The target is Prp, a ribosomal processing cysteine protease from Treponema.

Target sequence: MTEVTLSCGRNGAVKTCEANGHACSSRKGSDVVCAAVSALLKTAMLVLSHTENVAFDADVSARGKLAFRADMQENLGGPDKIEAESRLRCVADFIRSGVSSVSDEYPGYVLLRENTIG

The starting binder has 94 residues: MKEVIKEYFDSEEYREELKEKVRKSKDLDELEEILKERARDFQKMLKNVQKRYRQDPEYKKKNEKAVDEVIKAFFDVLDVIMKRMDELEEEENN

This is the structural model for those sequences.
Amino acid sequence: MTEVTLSCGRNGAVKTCEANGHACSSRKGSDVVCAAVSALLKTAMLVLSHTENVAFDADVSARGKLAFRADMQENLGGPDKIEAESRLRCVADFIRSGVSSVSDEYPGYVLLRENTIG
Amino acid sequence: MKEVIKEYFDSEEYREELKEKVRKSKDLDELEEILKERARDFQKMLKNVQKRYRQDPEYKKKNEKAVDEVIKAFFDVLDVIMKRMDELEEEENN
């Protein structure tokens, strides 16, 4: 089973996302779910890498783990803060919707855990 | 700013050689060290790119596609490392 843990701030902005079980087995249905979840996180990381008002860290140094951490840069002014929050919320929505779709198609192969920080 | 990106990236030839080394490896500790080194270099590259984005609005416009290609190339090698670690882990469990 692939587990995805999505942690967001009170405003819905993504703070961390971690997929465990990334070391996909070669078993059929399991391979598809792992590939789909990996694609969701990799795409989120590509988007966040281009968001200059976001501090973004990738954590891919552990076996079977694909994870990132994101936060707004400190001392952002109004328009920049609103934009950064909106982008971080969009990434959370993207991951949540994507994992939900995979779970609907492959019941019992992926679990989404959500937390609120702060 | 191609020079900054090239400093933290590797050539296609090097990446292909590394993937072949990984595919032949039978040593999980070796693979974990390769993974950690690649991850560290990747994070350093990301920090530098984001710093440049904040310092120079034109940098992002000129280099966004090149940065995407570097990130995708990192993921390609990462996938090969992770797959090989899986294969060796399954062999240990049999």
């Amino acid at each position: 089973m692939t587990e995805v843990t999505l942690s967001c701030g009170r405003n819905g902005a993504v703070k961390t996302c971690e997929a465990n079980g990334h070391a996909c087995s070669s078993r059929k249905g399991s391979d598809v779910v792992c590939a789909a979840v990996s694609a969701l996180l990799k795409t989120a990381m590509l988007v966040l890498s281009h968001t200059e008002n976001v501090a973004f860290d990738a954590d891919v140094s552990a076996r079977g783990k694909l994870a990132f951490r994101a936060d707004m840069q400190e001392n952002l002014g109004g328009p920049d803060k609103i934009e950064a929050e909106s982008r971080l919320r969009c990434v959370a929505d993207f991951i949540r919707s994507g994992v939900s779709s995979v779970s609907d198609e492959y019941p019992g192969y992926v679990l989404l855990r959500e937390n609120t920080i702060g | 700013m191609k020079e900054v990106i090239k400093e933290y990236f590797d050539s296609e030839e090097y990446r292909e050689e590394l993937k072949e080394k990984v595919r032949k490896s039978k040593d999980l500790d070796e693979l974990e060290e390769i993974l950690k080194e690649r991850a560290r270099d990747f994070q350093k590259m990301l920090k530098n790119v984001q710093k440049r984005y904040r310092q120079d609005p034109e940098y992002k416009k000129k280099n966004e596609k090149a940065v995407d290609e570097v990130i995708k190339a990192f993921f390609d090698v990462l996938d090969v490392i992770m797959k090989r670690m899986d294969e060796l882990e399954e062999e240990e469990n049999n």

The site spans a target helix carrying K42, M45, L46 and H50, a strand from V54 to A58, and a loop from V60 to G64. Binder helix 3 follows the strand and loop, while helix 4 lies along the target helix and also reaches the loop. All structures and binding effects here are computed estimates that only experiments could confirm. Each trial edits the best binder so far, called the parent.

## Trial 1: I71F and M82N

Binder I71 rests against target L46, and binder M82 grazes the loop around target G64. Would one expect I71F with M82N to bind less well than the parent? No, better binding is predicted, and this becomes the parent. F71 reaches target M45, L46 and S49, while N82 hydrogen-bonds to the target's G64 backbone. Either edit could be responsible.

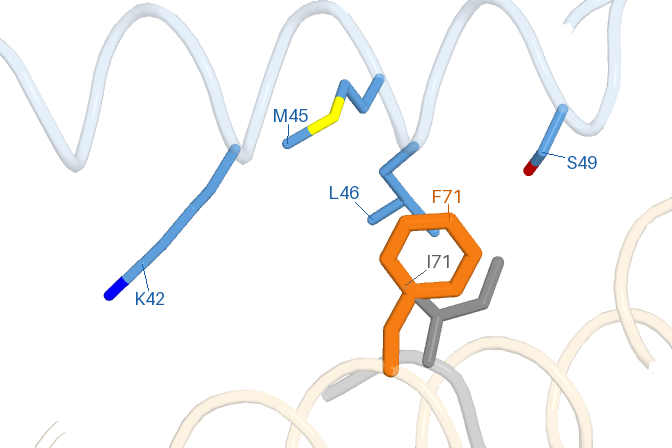
I71F beside target K42, M45, L46 and S49, with the old side chain gray, the new one orange and target residues blue. Throughout, dashed lines are the polar contacts of just the one model drawn; only those that persist from model to model count as bonds in the text.

## Trial 2: D68K

Binder D68 touches target L46 and hydrogen-bonds to target H50. Does D68K help or harm predicted binding? It harms it. Lysine keeps the L46 contact but loses the hydrogen bond, and leaving H50 unattended may explain the cost.

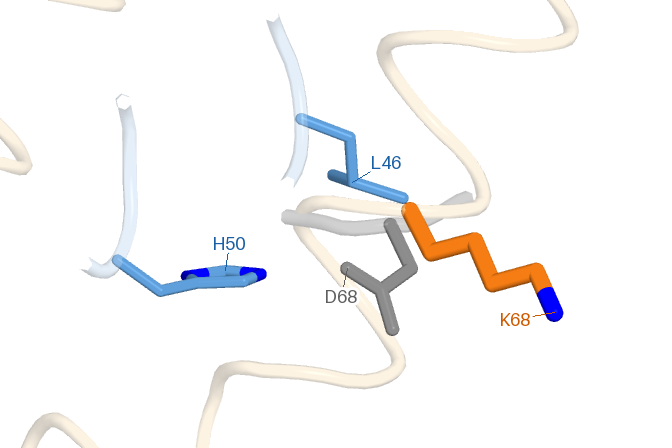
D68K with target L46 and H50.

## Trial 3: F75D

Binder F75 lies against target K42, M45 and L66. Would F75D be preferred over the parent? No, the parent is predicted to bind far better. Aspartate forms a salt bridge with K42 but gives up M45 and L66. A charge pair is probably poor compensation for uncovering this greasy patch.

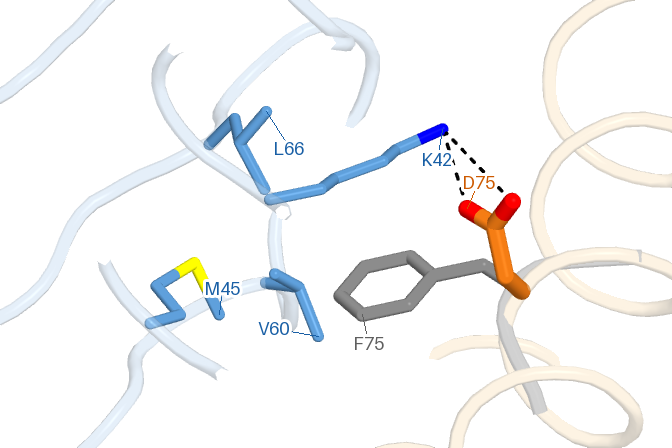
F75D with target K42, M45, V60 and L66.

## Trial 4: D68K and F71I

Binder D68 meets target L46 and H50, and binder F71 spans target M45, L46 and S49. Does D68K with F71I reduce predicted affinity? No, it stays about level, and the parent is kept. I71 touches only L46, while K68 now reaches both L46 and H50. Since D68K alone hurt, isoleucine seems to offset it, so the ring's extra contacts may be worth little.

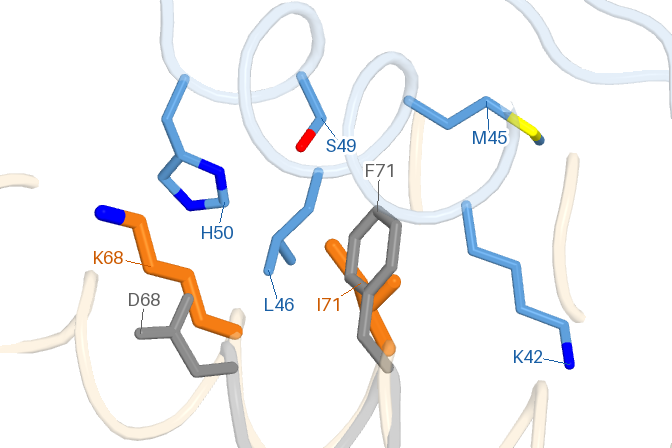
F71I and D68K with target M45, L46, S49 and H50.

## Trial 5: K36V, A39I, E89D and E90P

Binder K36 skims target S61, A39 sits against target V60 and S61, E89 pairs with target R63, and E90 brushes target S25 and S26. Is the K36V, A39I, E89D, E90P variant predicted to be a stronger or weaker binder? A far weaker one, by prediction. D89 keeps the salt bridge, but I39 touches only V60, and V36 and P90 make no lasting contact. Branched side chains may crowd the loop, or proline may disturb helix 4.

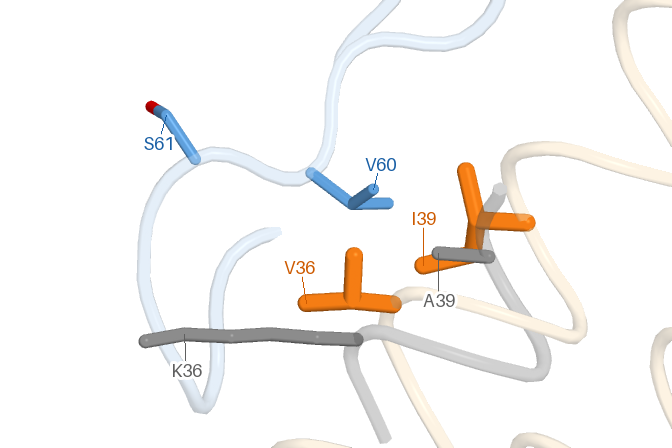
A39I and K36V with target V60 and S61.

## Trial 6: V4A, A39G, Q43A and F71I

Binder V4 is off the interface, A39 meets target V60 and S61, Q43 hydrogen-bonds to target D57 and the A58 backbone, and F71 covers target M45, L46 and S49. Is weaker binding predicted for V4A, A39G, Q43A and F71I together? No, stronger binding is predicted, and all four carry forward.

The edited positions touch less of the target, yet binder R40 gains a backbone hydrogen bond with target S61, and binder L35 reaches target R63. Smaller side chains may let helix 3 settle closer, though no edit is isolated.

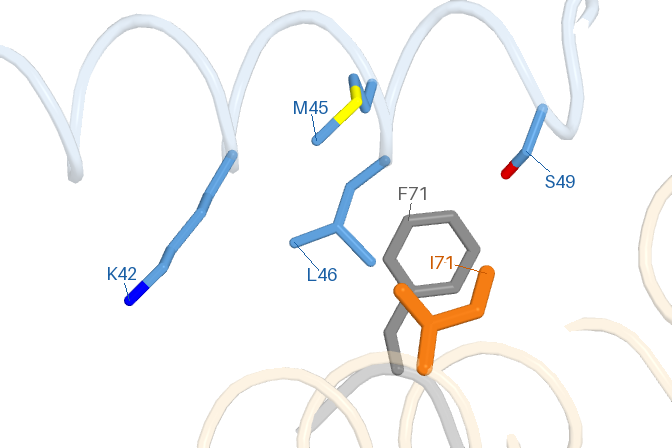
F71I with target K42, M45, L46 and S49.

## Trial 7: Q50E, K60R, F75L and D86E

Binder Q50 hydrogen-bonds to the target's V54 and F56 backbone, and K60 engages target H50 and E52. Binder F75 covers target K42 and M45, while D86 bonds to target A23, C24 and R63. Do Q50E, K60R, F75L and D86E help or harm? They greatly harm predicted binding, and the binder cannot be placed reliably. One suspect is Q50E, since glutamate cannot donate hydrogen bonds to a strand as glutamine can.

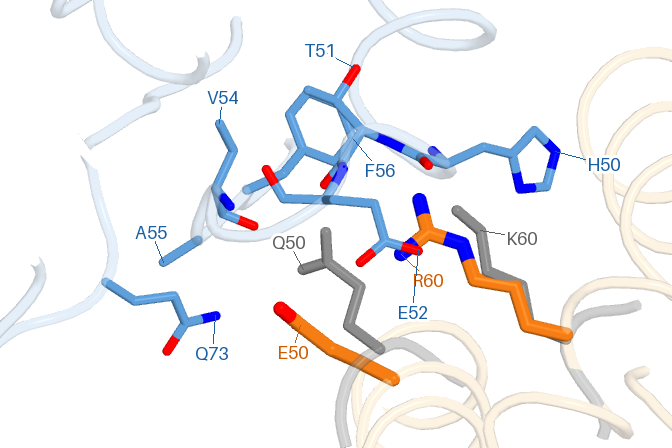
Q50E and K60R, laid onto the parent's pose, near target H50, E52, V54 and F56.

## Trial 8: L35A and R40F

Binder L35 nestles against target S61, A62 and R63, and R40 makes a backbone hydrogen bond with S61. Would L35A with R40F be favored over the parent? No, the parent is predicted to bind much better. A35 only grazes target V60, and F40 finds no stable partner. Both holds on the loop disappear, which likely explains the drop.

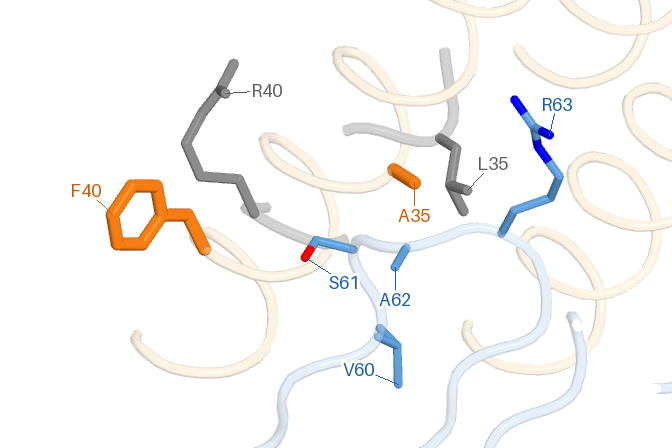
L35A and R40F with the target loop from V60 to R63.

## Trial 9: D68K

Binder D68 hydrogen-bonds to target H50, and the parent now has I71. Does D68K lower predicted affinity here? No, it leaves it about the same, and D68 stays. Lysine lies against target L46 and H50, as in trial 4. That contact may substitute for the hydrogen bond when isoleucine is the neighbor.

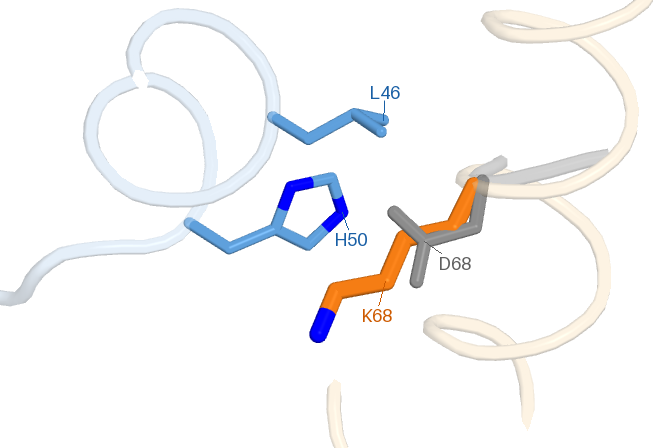
D68K with target L46 and H50.

## Trial 10: L35F

Binder L35 contacts target S61, A62 and R63. Which better describes L35F as modelled, a stronger binder or a weaker one? It is predicted to be a weaker one. The ring touches the same residues, but binder R40 loses its backbone bond with S61. Extra bulk may prop the helix away from the loop.

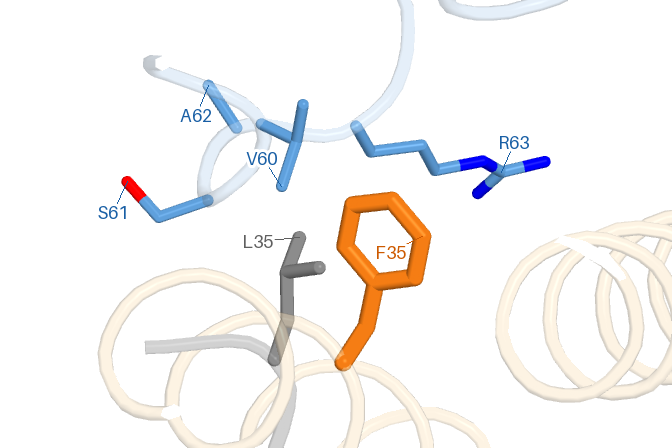
L35F with target V60, S61, A62 and R63.

## Trial 11: R40N, Q50L, R54T and E90S

Binder R40 bonds with target S61, Q50 with the target's V54 and F56 backbone, R54 touches target Q73, and E90 skims target S26. Would one expect R40N, Q50L, R54T and E90S to weaken binding? Yes, far weaker binding is predicted, with no dependable placement. Leucine cannot hydrogen-bond to the strand. Trial 7 also replaced Q50 and lost the pose, which is suggestive, though other edits accompany it both times.

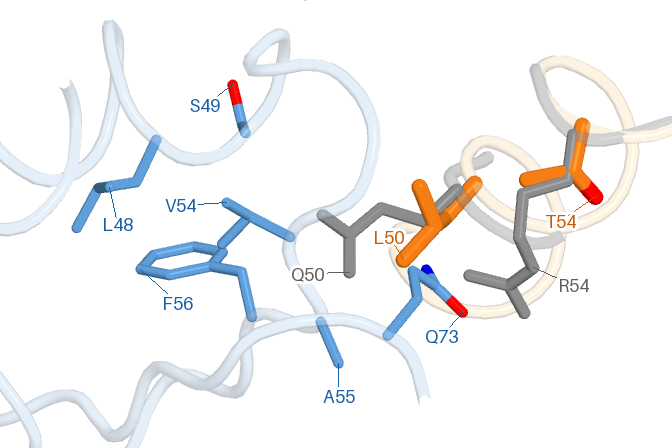
Q50L and R54T, laid onto the parent's pose, near target V54, F56 and Q73.

## Trial 12: F75L and E89Q

Binder F75 covers target K42 and M45, and E89 forms a salt bridge with target R63. Do F75L and E89Q help or harm? They harm predicted binding badly. Leucine reaches the same residues, but neutral Q89 scarcely meets R63. The smaller hydrophobic surface, the lost charge pair, or both could be responsible.

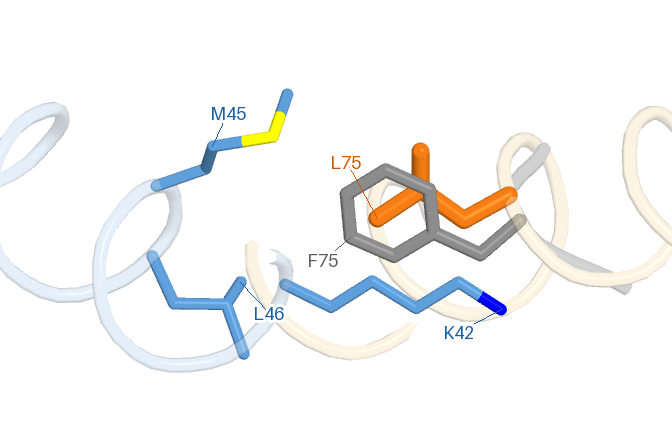
F75L with target K42, M45 and L46.

## Trial 13: M45A

The binder's own M45, in helix 3, makes no lasting contact with the target. Would M45A be preferred over the parent? Yes, it is predicted to bind better and becomes the parent. Alanine also stays clear of the target, while binder A43 settles against target A58 and binder F42 loosens its contacts. The effect is presumably indirect, and the contacts do not explain it.

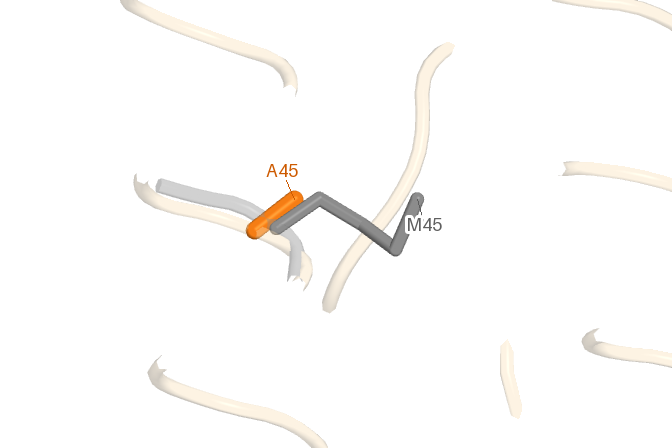
M45A, with no target residue close enough to draw.

## Trial 14: K47M

Binder K47 forms a salt bridge with target D57. Does K47M reduce predicted affinity? Yes, sharply. The binder adopts another pose, with M47 against target A36 and V102. Methionine has similar length but no charge, so the charge pair probably helps position helix 3.

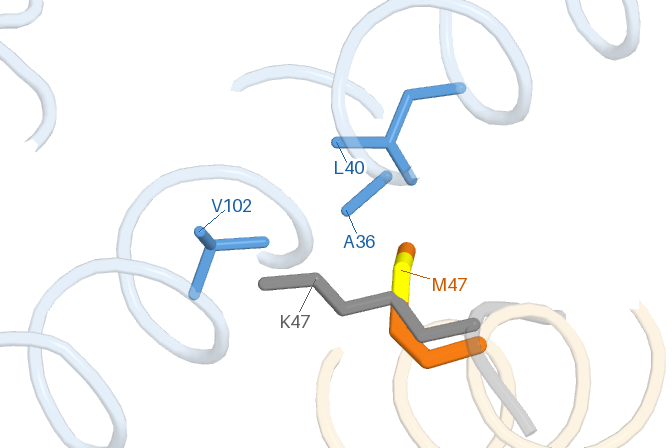
K47M near target A36, L40 and V102, with the old binder laid onto the new pose.

## Trial 15: A43M

Binder A43 rests against target A58. Is A43M expected to be a stronger binder than the parent, or a weaker one? A much weaker one, by prediction. Methionine still touches A58, but binder K36 and R40 lose their backbone bonds with target S61, and binder Q50 loses its bond to target F56. The longer chain probably wedges the surfaces apart, without the hydrogen bonds the original glutamine offered.

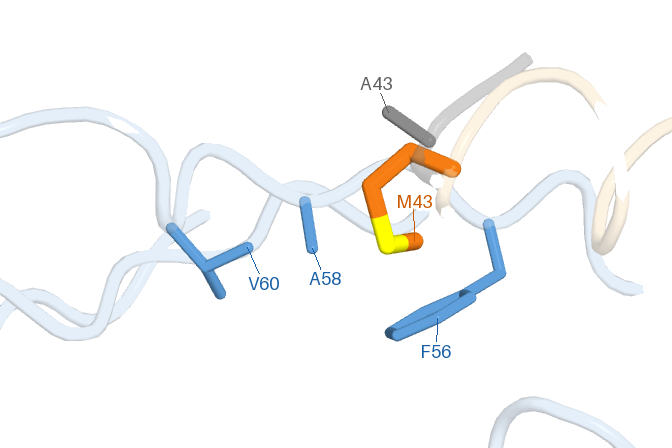
A43M with target F56, A58 and V60.

## Trial 16: D68S and F74G

Binder D68 engages target L46 and H50, and F74 touches target V60. Would one expect poorer binding from D68S with F74G? No, comparable binding is predicted, and the parent remains. Serine keeps a hydrogen bond to H50, while glycine loses V60. The F74 ring appears dispensable, at least in this pairing.

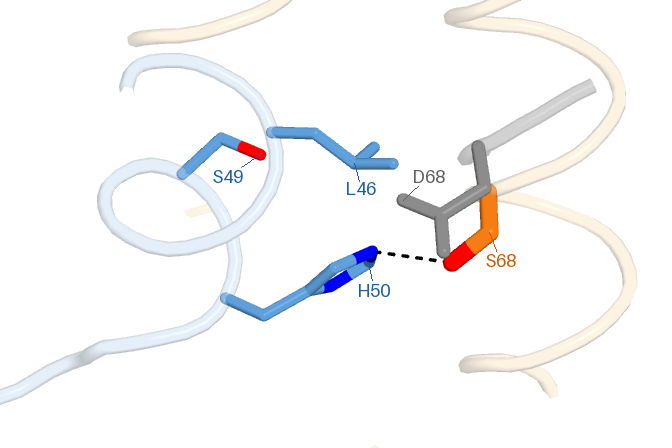
D68S with target L46, S49 and H50.

## Trial 17: F42P

Binder F42 only brushes target V60. Does F42P help or harm? It harms predicted binding severely. The pose changes, leaving proline faintly touching target T43. Proline lacks the backbone NH a helix needs, so it likely distorts helix 3, and removing the ring may also weaken the binder's core.

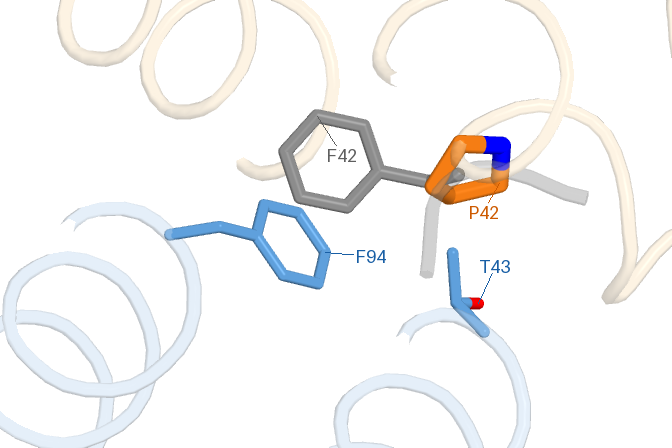
F42P near target T43 and F94, with the old binder laid onto the new pose.

## Trial 18: A43S and V70G

Binder A43 contacts target A58, while V70 is off the interface. Would A43S with V70G be chosen over the parent? No, the parent is predicted to bind better. Serine hydrogen-bonds to target D57, but binder K36 and R40 lose their backbone bonds with target S61. Serine may shift helix 3, or glycine may loosen helix 4.

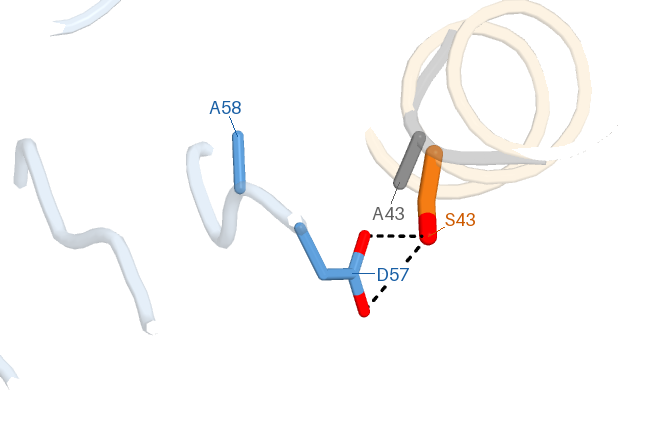
A43S with target D57 and A58.

## The final design

The best design comes from trial 13 and carries V4A, A39G, Q43A, M45A and M82N, with position 71 back to isoleucine. It has a confidently modelled interface and is predicted to bind far better than the start.

Final sequence: MKEAIKEYFDSEEYREELKEKVRKSKDLDELEEILKERGRDFAKALKNVQKRYRQDPEYKKKNEKAVDEVIKAFFDVLDVINKRMDELEEEENN

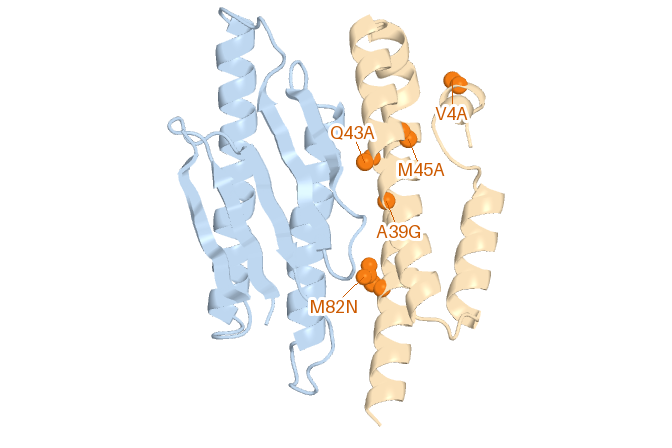
The final complex, with the target pale blue, the binder pale orange and side chains that differ from the start as orange spheres.

The predictions favor a helix 3 lying close to the target's strand and loop. That means small residues at binder 39 and 43, leucine at 35, and backbone bonds from binder 36 and 40 to target S61. Lysine at 47 pairs with target D57, and glutamine at 50 appears to anchor the strand's backbone. Alanine is preferred to methionine at binder 45.

On helix 4, they favor phenylalanine at 75 over target K42 and M45, with isoleucine sufficient at 71. Binder N82 bonds to target G64, and the acids D79, D86 and E89 meet target K42 and R63, though their separate worth is untested. Binder Y53, K60 and D68 surround target H50, with some freedom at 68, and 74 also looks tolerant.

They disfavor a charge at binder 75, an uncharged residue at 47, proline within helix 3, and bulky hydrophobic side chains at 35 or 43 that could hold the helix off the target.